# Fitting a nanobody to a Streptomyces helix-turn-helix protein

A surface that mixes acidic and nonpolar side chains poses a chemical problem: covering its hydrocarbon is favorable, but stripping water from its carboxylates is costly unless they find new partners. A nanobody faced this problem on a helix-turn-helix domain-containing protein from Streptomyces.

The target sequence, possibly one domain of the protein, was: MAIASLSPAGPVDDLVTIDEALAFLDQSGHGVSKTTLNRWIARHHIAVTRRGRKNRVSMSDLLIAQRDEMDRMTAG

The starting nanobody was: QVQLQESGGGLVQAGGSLRLSCAASGNTDSLRLMGWYRQAPGKEREFVAAILSSGITNYADSVKGRFTISRDNAKNTVYLQMNSLKPEDTAVYYCASIVNGYWGQGTQVTVSS

Backbone model:
């Protein structure tokens, strides 16, 4: 089911800063460097939303990217 | 600025079920990404489950299919339903506000064989 946003900035409930994303992944035991996370954002074409001088991305998009990256590691 | 209070821990027989609750108070903007962690004696703290305010969840492999994280945003409360409990699930369980790094004091879960 698609998540529809009613806010002018899109799906705000799902948006996290880069630091928030890094903290989530680190606490889940899958910590990555900021450089790696930015590479994932680029590779997976994850939209970057600027809000209050901070870049934010969908955490759900990051989790999908993480799963794809982990699947790639087990194949390689 | 955020206080987290866990409840629902206790002693339960293997194969049993337990439901943990985490009540949050304070600035609700800090509650976008909530989670449960656990620490067994002599082991490092490990991730159990996380949930976004949108309802998207993530689980550690060791608990997937047995544990369910959920939340009631109106009550600022996060739940962990633990089914098919095993002795290796014995630990202190901590609620966390992952975004801001706030932690509860923990609740003991002990699974007897």
């Amino acid at each position: 089911m698609a998540i529809a946003s009613l806010s002018p900035a899109g799906p705000v409930d799902d948006l996290v800063t880069i630091d928030e994303a890094l903290a989530f992944l680190d606490q889940s035991g899958h910590g990555v460097s900021k450089t790696t996370l930015n590479r994932w954002i680029a590779r997976h074409h994850i939209a970057v939303t600027r809000r209050g001088r901070k870049n934010r991305v969908s955490m759900s998009d990051l989790l999908i990217a993480q799963r794809d990256e982990m699947d790639r590691m087990t194949a390689g | 600025q955020v206080q987290l209070q866990e409840s629902g821990g206790g002693l339960v027989q293997a194969g049993g079920s337990l439901r943990l609750s985490c009540a949050a108070s304070g600035n609700t903007d800090s509650l976008r990404l909530m989670g449960w962690y656990r620490q067994a004696p002599g082991k490092e703290r490990e991730f159990v489950a996380a949930i976004l305010s949108s309802g998207i969840t993530n689980y550690a492999d060791s608990v997937k299919g047995r544990f369910t994280i959920s939340r009631d945003n109106a009550k600022n409360t996060v739940y962990l339903q633990m089914n098919s409990l095993k002795p290796e699930d014995t630990a202190v369980y901590y609620c966390a506000s992952i975004v801001n790094g706030y932690w509860g004091q923990g609740t003991q879960v002990t699974v007897s064989s």

Residues are numbered sequentially along each chain, without an antibody numbering scheme. All structures and outcomes were computed, and none was confirmed by experiment. Each variant was made from the working design, meaning the best design up to that point.

## The CDR1 and CDR2 binding loops

Thr57Ser, in CDR2, came out ahead in the prediction and became the working design. The starting nanobody had no reliable placement on the target, whereas the variant settled with Ser57 grazing target Phe24. So faint a contact did not explain the gain.

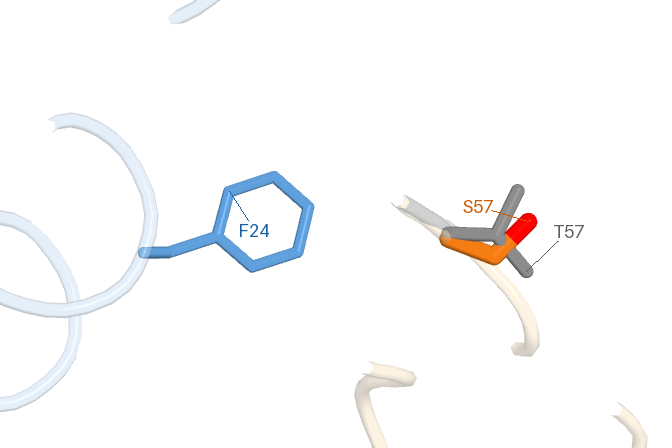
Thr57Ser is shown near target Phe24, with the old binder laid onto the new pose, the old side chain gray, the new one orange and target residues blue. These views use one predicted model apiece and draw its polar contacts as dashes; the description keeps to bonds found in a majority of the models.

Leu33Ile, in CDR1, weakened predicted binding and was dropped. Leucine had rested against target Ala23 and Phe24, but with isoleucine the pose became uncertain. Because the two are isomers, shape probably mattered: branching nearer the backbone may have fitted this helix less well.

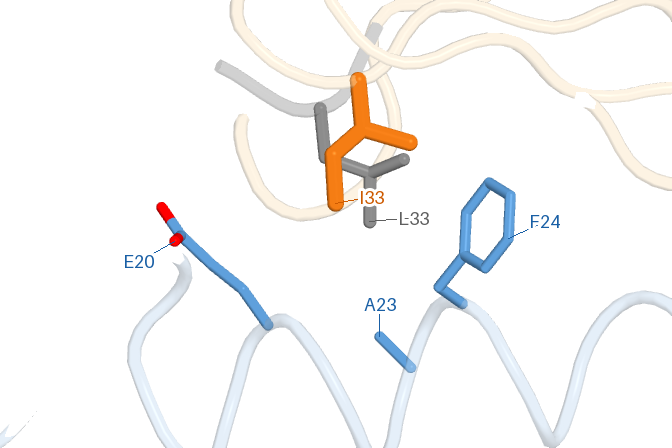
Leu33Ile is shown with target Glu20, Ala23 and Phe24.

With Ser53Arg, predicted affinity rose sharply, and the mutation was kept. Serine had scarcely reached target Asp13, while the longer arginine lay against it. A positive charge plausibly suited this acidic loop, although no salt bridge was modelled.

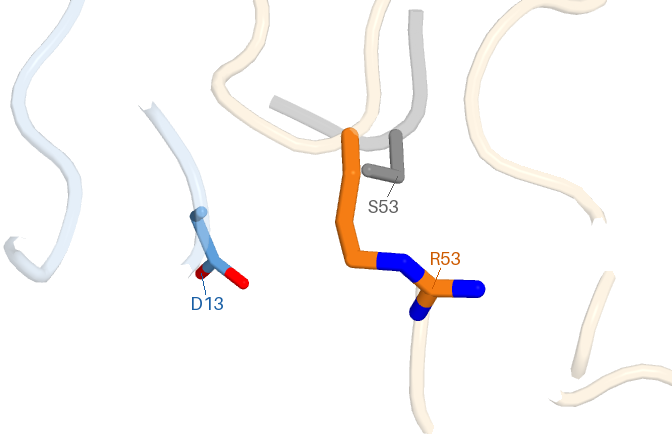
Ser53Arg is shown beside target Asp13.

## Along the target helix

Ile98Trp, in CDR3, fell far behind in the prediction and was discarded. Isoleucine had only brushed target Ala23 and Gln27, and with tryptophan the nanobody could not be placed with confidence. A light contact apparently did not imply room for a large ring.

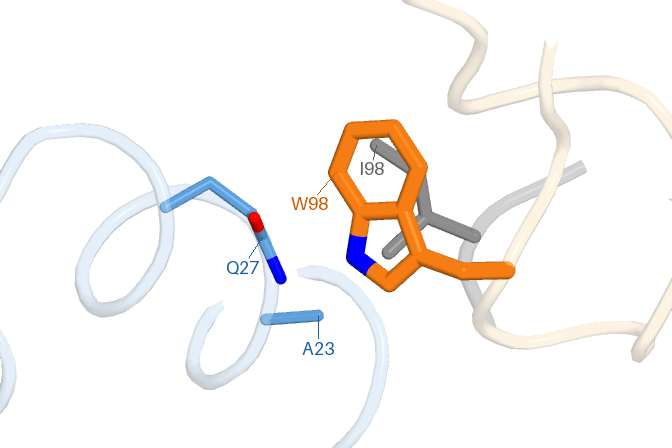
Ile98Trp is shown with target Ala23 and Gln27.

Predicted binding was much weaker with Asn58Gly, so asparagine stayed. It had leaned on target Phe24 and Ser28, and the glycine variant had no dependable pose. Removing the side chain may have cost packing while also loosening CDR2.

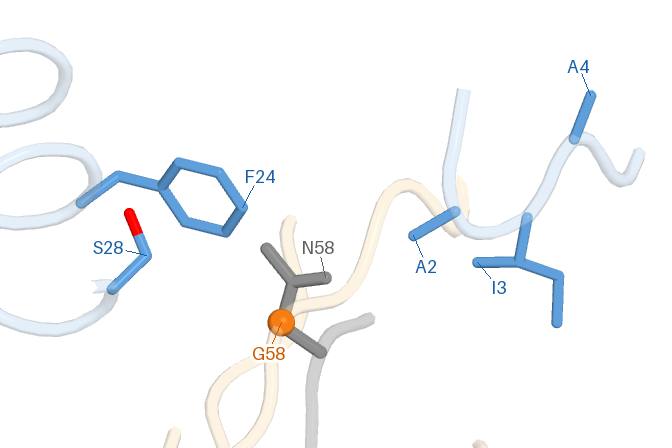
Asn58Gly is shown with target residues including Phe24 and Ser28.

Arg32Asp, in CDR1, lowered predicted affinity steeply and was rejected. Arginine had formed a salt bridge with target Glu20, despite lying near the like charge of target Arg56. Aspartate left the placement unresolved, perhaps because its carboxylate repelled Glu20.

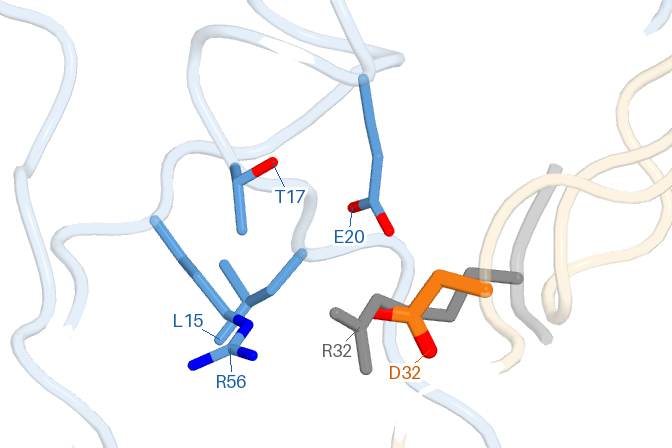
Arg32Asp is shown with target Leu15, Thr17, Glu20 and Arg56.

Ile98Phe came out far behind in the prediction, and isoleucine was retained. Its glancing contacts with target Ala23 and Gln27 gave way to an uncertain pose. Both aromatic replacements thus suggested that this position tolerated bulky rings poorly.

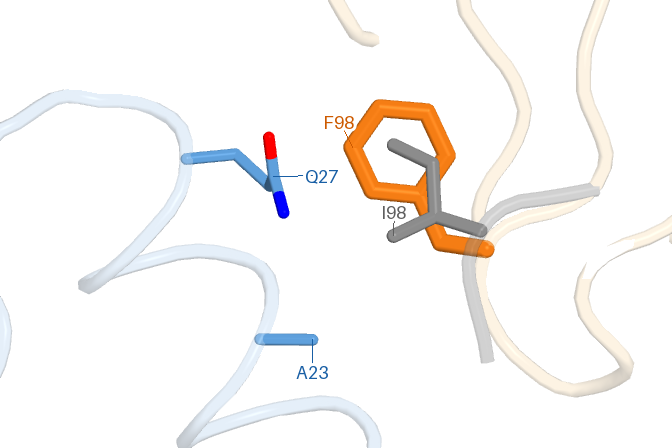
Ile98Phe is shown laid onto the earlier design's pose, with target Ala23 and Gln27.

## Around target Glu20 and Phe24

Arg32Asn strengthened predicted binding and entered the working design. Asparagine still lay against target Glu20, but replaced the salt bridge with hydrogen bonds to that residue and to the backbone of target Leu15. A neutral amide may have satisfied the carboxylate without repelling target Arg56. The pose also shifted: binder Ser54 met target Asp14, while binder Arg53 and Ile56 lost their packing against target Asp13 and Leu63, respectively.

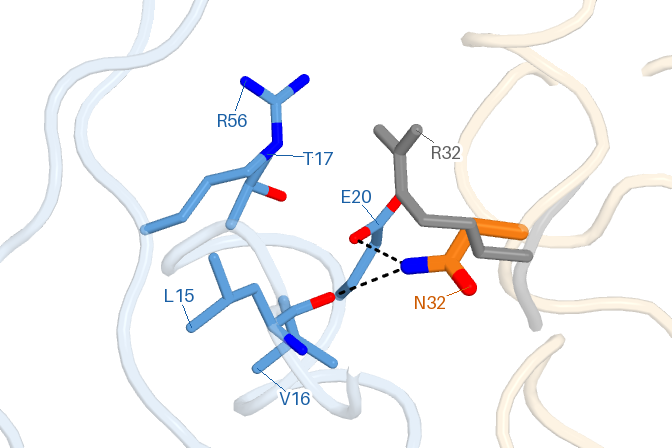
Arg32Asn is shown with target Leu15, Val16, Thr17, Glu20 and Arg56.

Ile56Gly and Asn58Ile together made predicted binding much weaker, and neither was kept. Binder Ile56 had covered target Phe24 and Met59, whereas glycine hardly reached Phe24. Ile58 preserved the packing against target Phe24 and Ser28 and added Gln27, but lacked asparagine's hydrogen bond to the Phe24 backbone. Binder Leu33 also lost contact with target Glu20. Reduced nonpolar cover was a plausible cause, although neither mutation was tested alone.

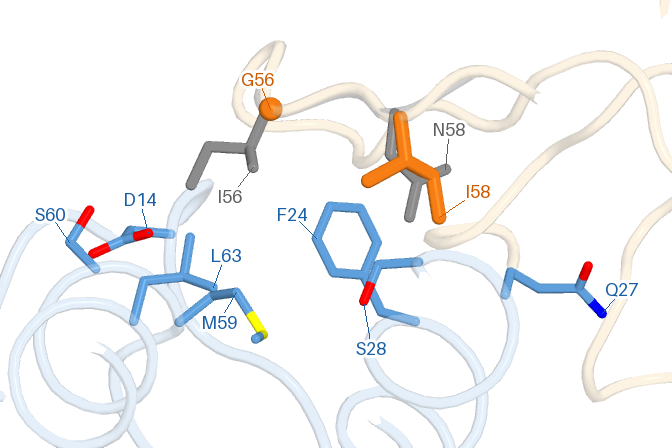
Ile56Gly and Asn58Ile are shown with target residues including Phe24, Gln27, Ser28 and Met59.

Ser30Asp with Leu52Phe raised predicted affinity, and both were carried forward. Phe52 kept leucine's contacts with target Val16, Phe24 and Met59 and extended to Glu20. Asp30 skimmed target Glu20, where serine had made no steady contact. Meanwhile, binder Asn32 lost its hydrogen bond to target Leu15, and binder Leu33 and Ile98 lost packing against target Glu20 and Gln27, respectively. The ring may have filled the nonpolar patch better, but the credit could not be divided between the mutations.

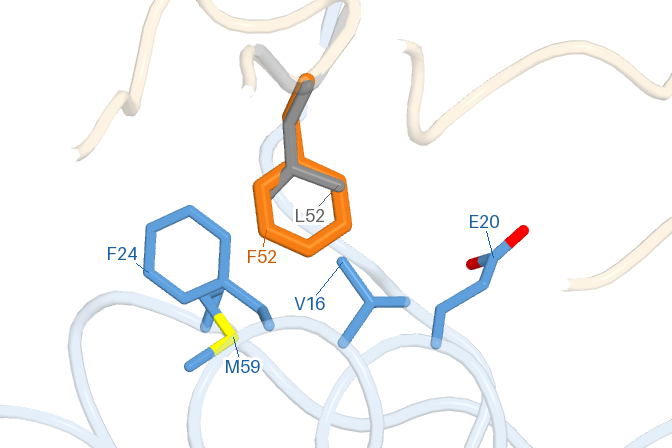
Leu52Phe is shown with target Val16, Glu20, Phe24 and Met59.

The reversion Asn32Arg fell far behind in the prediction, so asparagine remained. Arginine traded the hydrogen bond to target Glu20 for a salt bridge and again approached target Arg56. The pose moved, and binder Leu33 came away from target Ala23. The salt bridge seemed not to repay the cost of a long, charged side chain here.

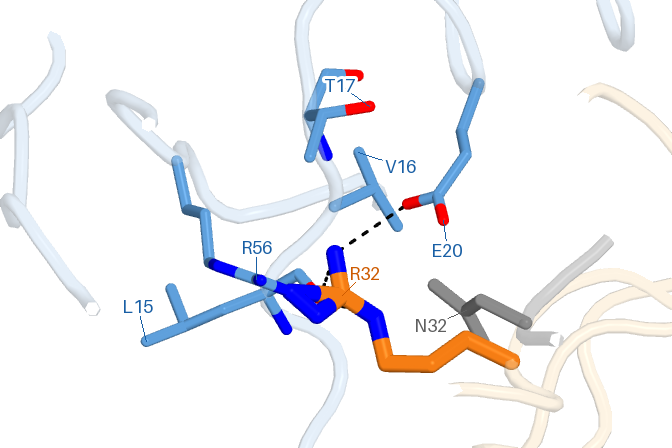
Asn32Arg is shown with target residues including Glu20 and Arg56.

## CDR2 between the acidic loop and the helix

Predicted affinity dropped sharply with Ser54Tyr, which was set aside. Serine had sat against target Asp14, while tyrosine spread across Val12, Asp13, Asp14 and Met59. Binder Leu33, however, lost its contact with target Ala23, suggesting that added bulk here disturbed the fit elsewhere.

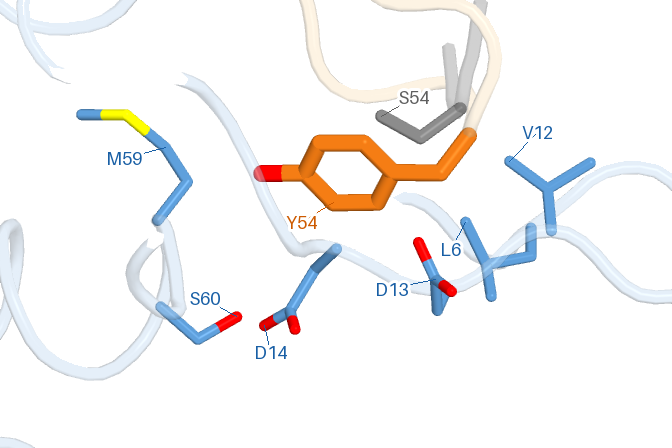
Ser54Tyr is shown with target residues including Val12, Asp13, Asp14 and Met59.

Asn58Ser left predicted binding essentially unchanged, and the working design kept asparagine. Serine still rested on target Phe24 but made no hydrogen bond to its backbone. Taken with the glycine result, this suggested that a small side chain sufficed and the hydrogen bond was dispensable.

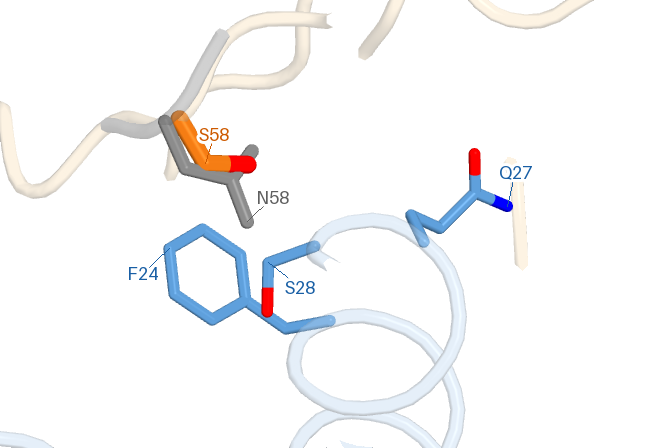
Asn58Ser is shown with target Phe24, Gln27 and Ser28.

Ser54Arg came out behind in the prediction and was not adopted. Arginine reached target Asp13 as well as serine's partner Asp14, yet formed no salt bridge. As with tyrosine, a larger residue seemed to fit less well, even when its charge complemented the loop.

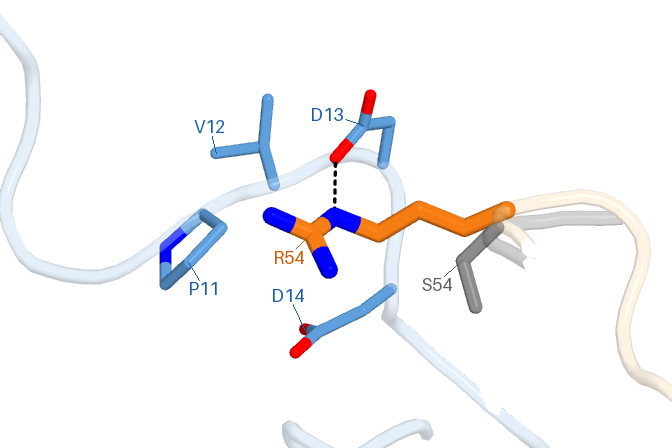
Ser54Arg is shown with target Pro11, Val12, Asp13 and Asp14.

## The nonpolar patch and its rim

Combining Leu33Ile with Phe52Tyr greatly weakened predicted binding, and the pair was dropped. Leu33 had contacted target Ala23 and Phe24, and Phe52 had spanned target Val16, Glu20, Phe24 and Met59. The variant found no reliable pose. Since Leu33Ile had already been unfavorable alone, the effect of tyrosine's hydroxyl remained unknown.

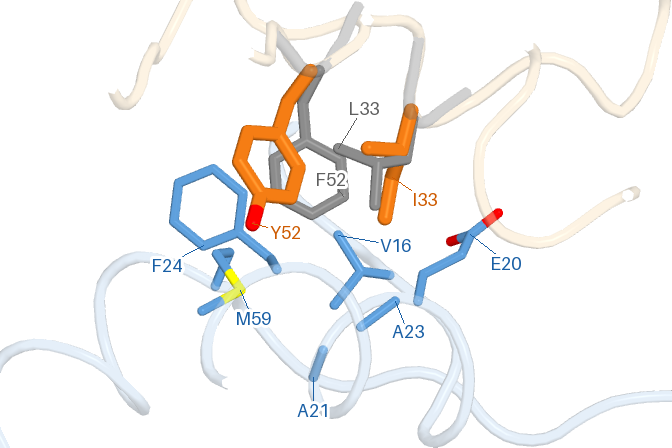
Leu33Ile and Phe52Tyr are shown laid onto the earlier design's pose, with target residues including Val16, Ala23, Phe24 and Met59.

Phe52Gly caused a large fall in predicted affinity and was rejected. Without the ring that had covered target Val16, Glu20, Phe24 and Met59, the nanobody's placement became doubtful. This supported the view that position 52 served as a hydrophobic anchor.

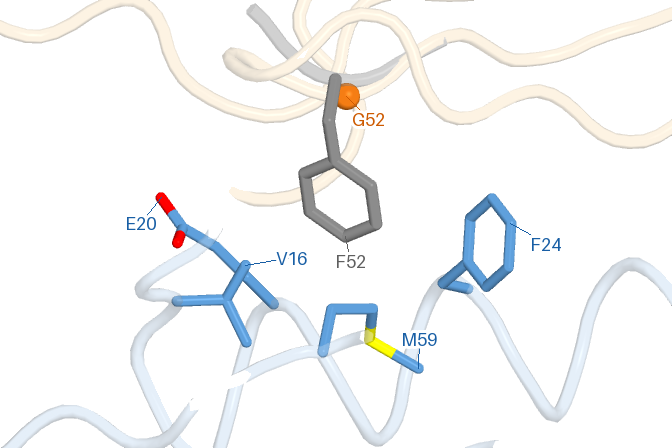
Phe52Gly is shown laid onto the earlier design's pose, with target Val16, Glu20, Phe24 and Met59.

Ser57Phe came out about level in the prediction, so serine stayed. Either side chain only grazed target Phe24. Neighboring binder Asn58 gained packing against target Ser28 and lost its hydrogen bond to the Phe24 backbone. Position 57 appeared to have room for a ring but little use for one.

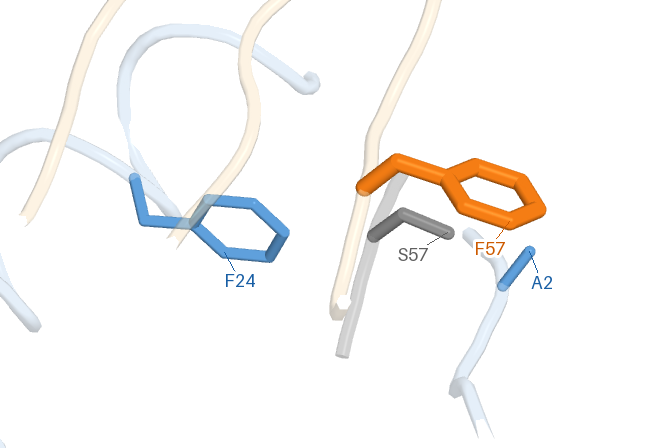
Ser57Phe is shown with target Ala2 and Phe24.

With Asn32Asp and Phe52Gly together, predicted binding was far weaker, and neither was retained. The hydrogen bond to target Glu20 and the ring's packing disappeared as the nanobody took a different pose. Binder Asp32 lay against target Val32 and Ser33 and hydrogen bonded to target Ser33 and Thr36, while binder Gly52 skimmed target Gly29 and Gly31. These new contacts apparently could not replace the old ones.

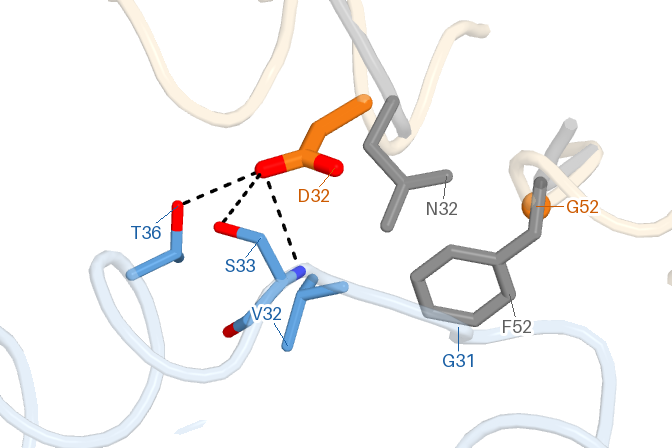
Asn32Asp and Phe52Gly are shown with the old binder laid onto the new pose, beside target Gly31, Val32, Ser33 and Thr36.

Asn32Lys with Phe52Met came out far behind in the prediction and was discarded. The amide had bonded to target Glu20 and the ring had covered the patch around target Phe24, but their replacements yielded no trustworthy pose. Lysine may have shared arginine's drawbacks, or flexible methionine may have packed poorly. The paired change could not distinguish these possibilities.

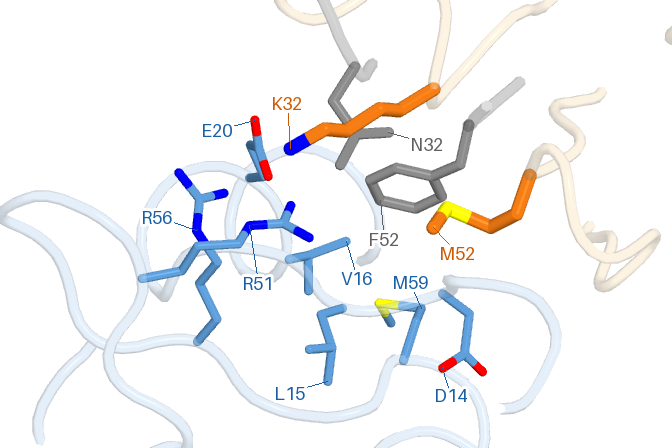
Asn32Lys and Phe52Met are shown with target residues including Val16, Glu20, Arg56 and Met59.

## The whole interface

The best design carried Ser30Asp, Arg32Asn, Leu52Phe, Ser53Arg and Thr57Ser. It came out far ahead of the starting nanobody in the prediction, with a confidently modelled interface.

Its sequence was: QVQLQESGGGLVQAGGSLRLSCAASGNTDDLNLMGWYRQAPGKEREFVAAIFRSGISNYADSVKGRFTISRDNAKNTVYLQMNSLKPEDTAVYYCASIVNGYWGQGTQVTVSS

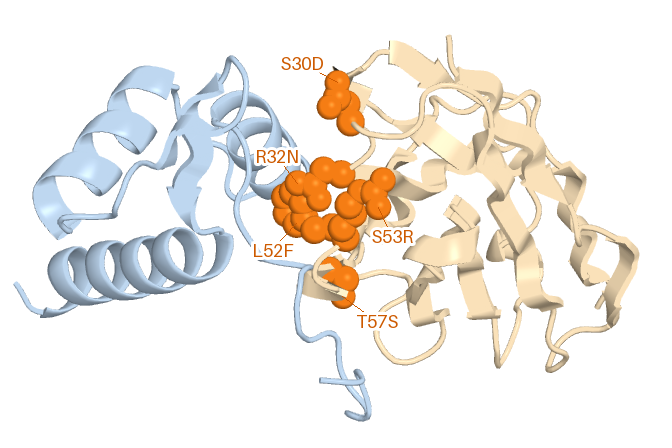
The final complex is shown with the target pale blue, the binder pale orange and the side chains that differ from the start as orange spheres.

The predictions favored a nonpolar cluster of binder Leu33, Phe52 and Ile56 around target Phe24, extending to Val16, Ala23 and Met59. At its rim, they favored a neutral amide at binder position 32 facing target Glu20, a small residue at 54 against target Asp14, and asparagine or serine at 58. Arginine was favored at binder position 53, although its contact with target Asp13 did not persist, and position 57 accepted serine or phenylalanine. Binder Tyr37 and Phe47 met target Gln27, and binder Val99 met target Asp19 and Glu20, but these positions were never varied.

In the binder, the predictions disfavored charge at 32, isoleucine at 33, bulk at 54, aromatic rings at 98 and glycine at 52 or 58. Overall, they favored close cover of the target's nonpolar patch, bordered by compact polar side chains.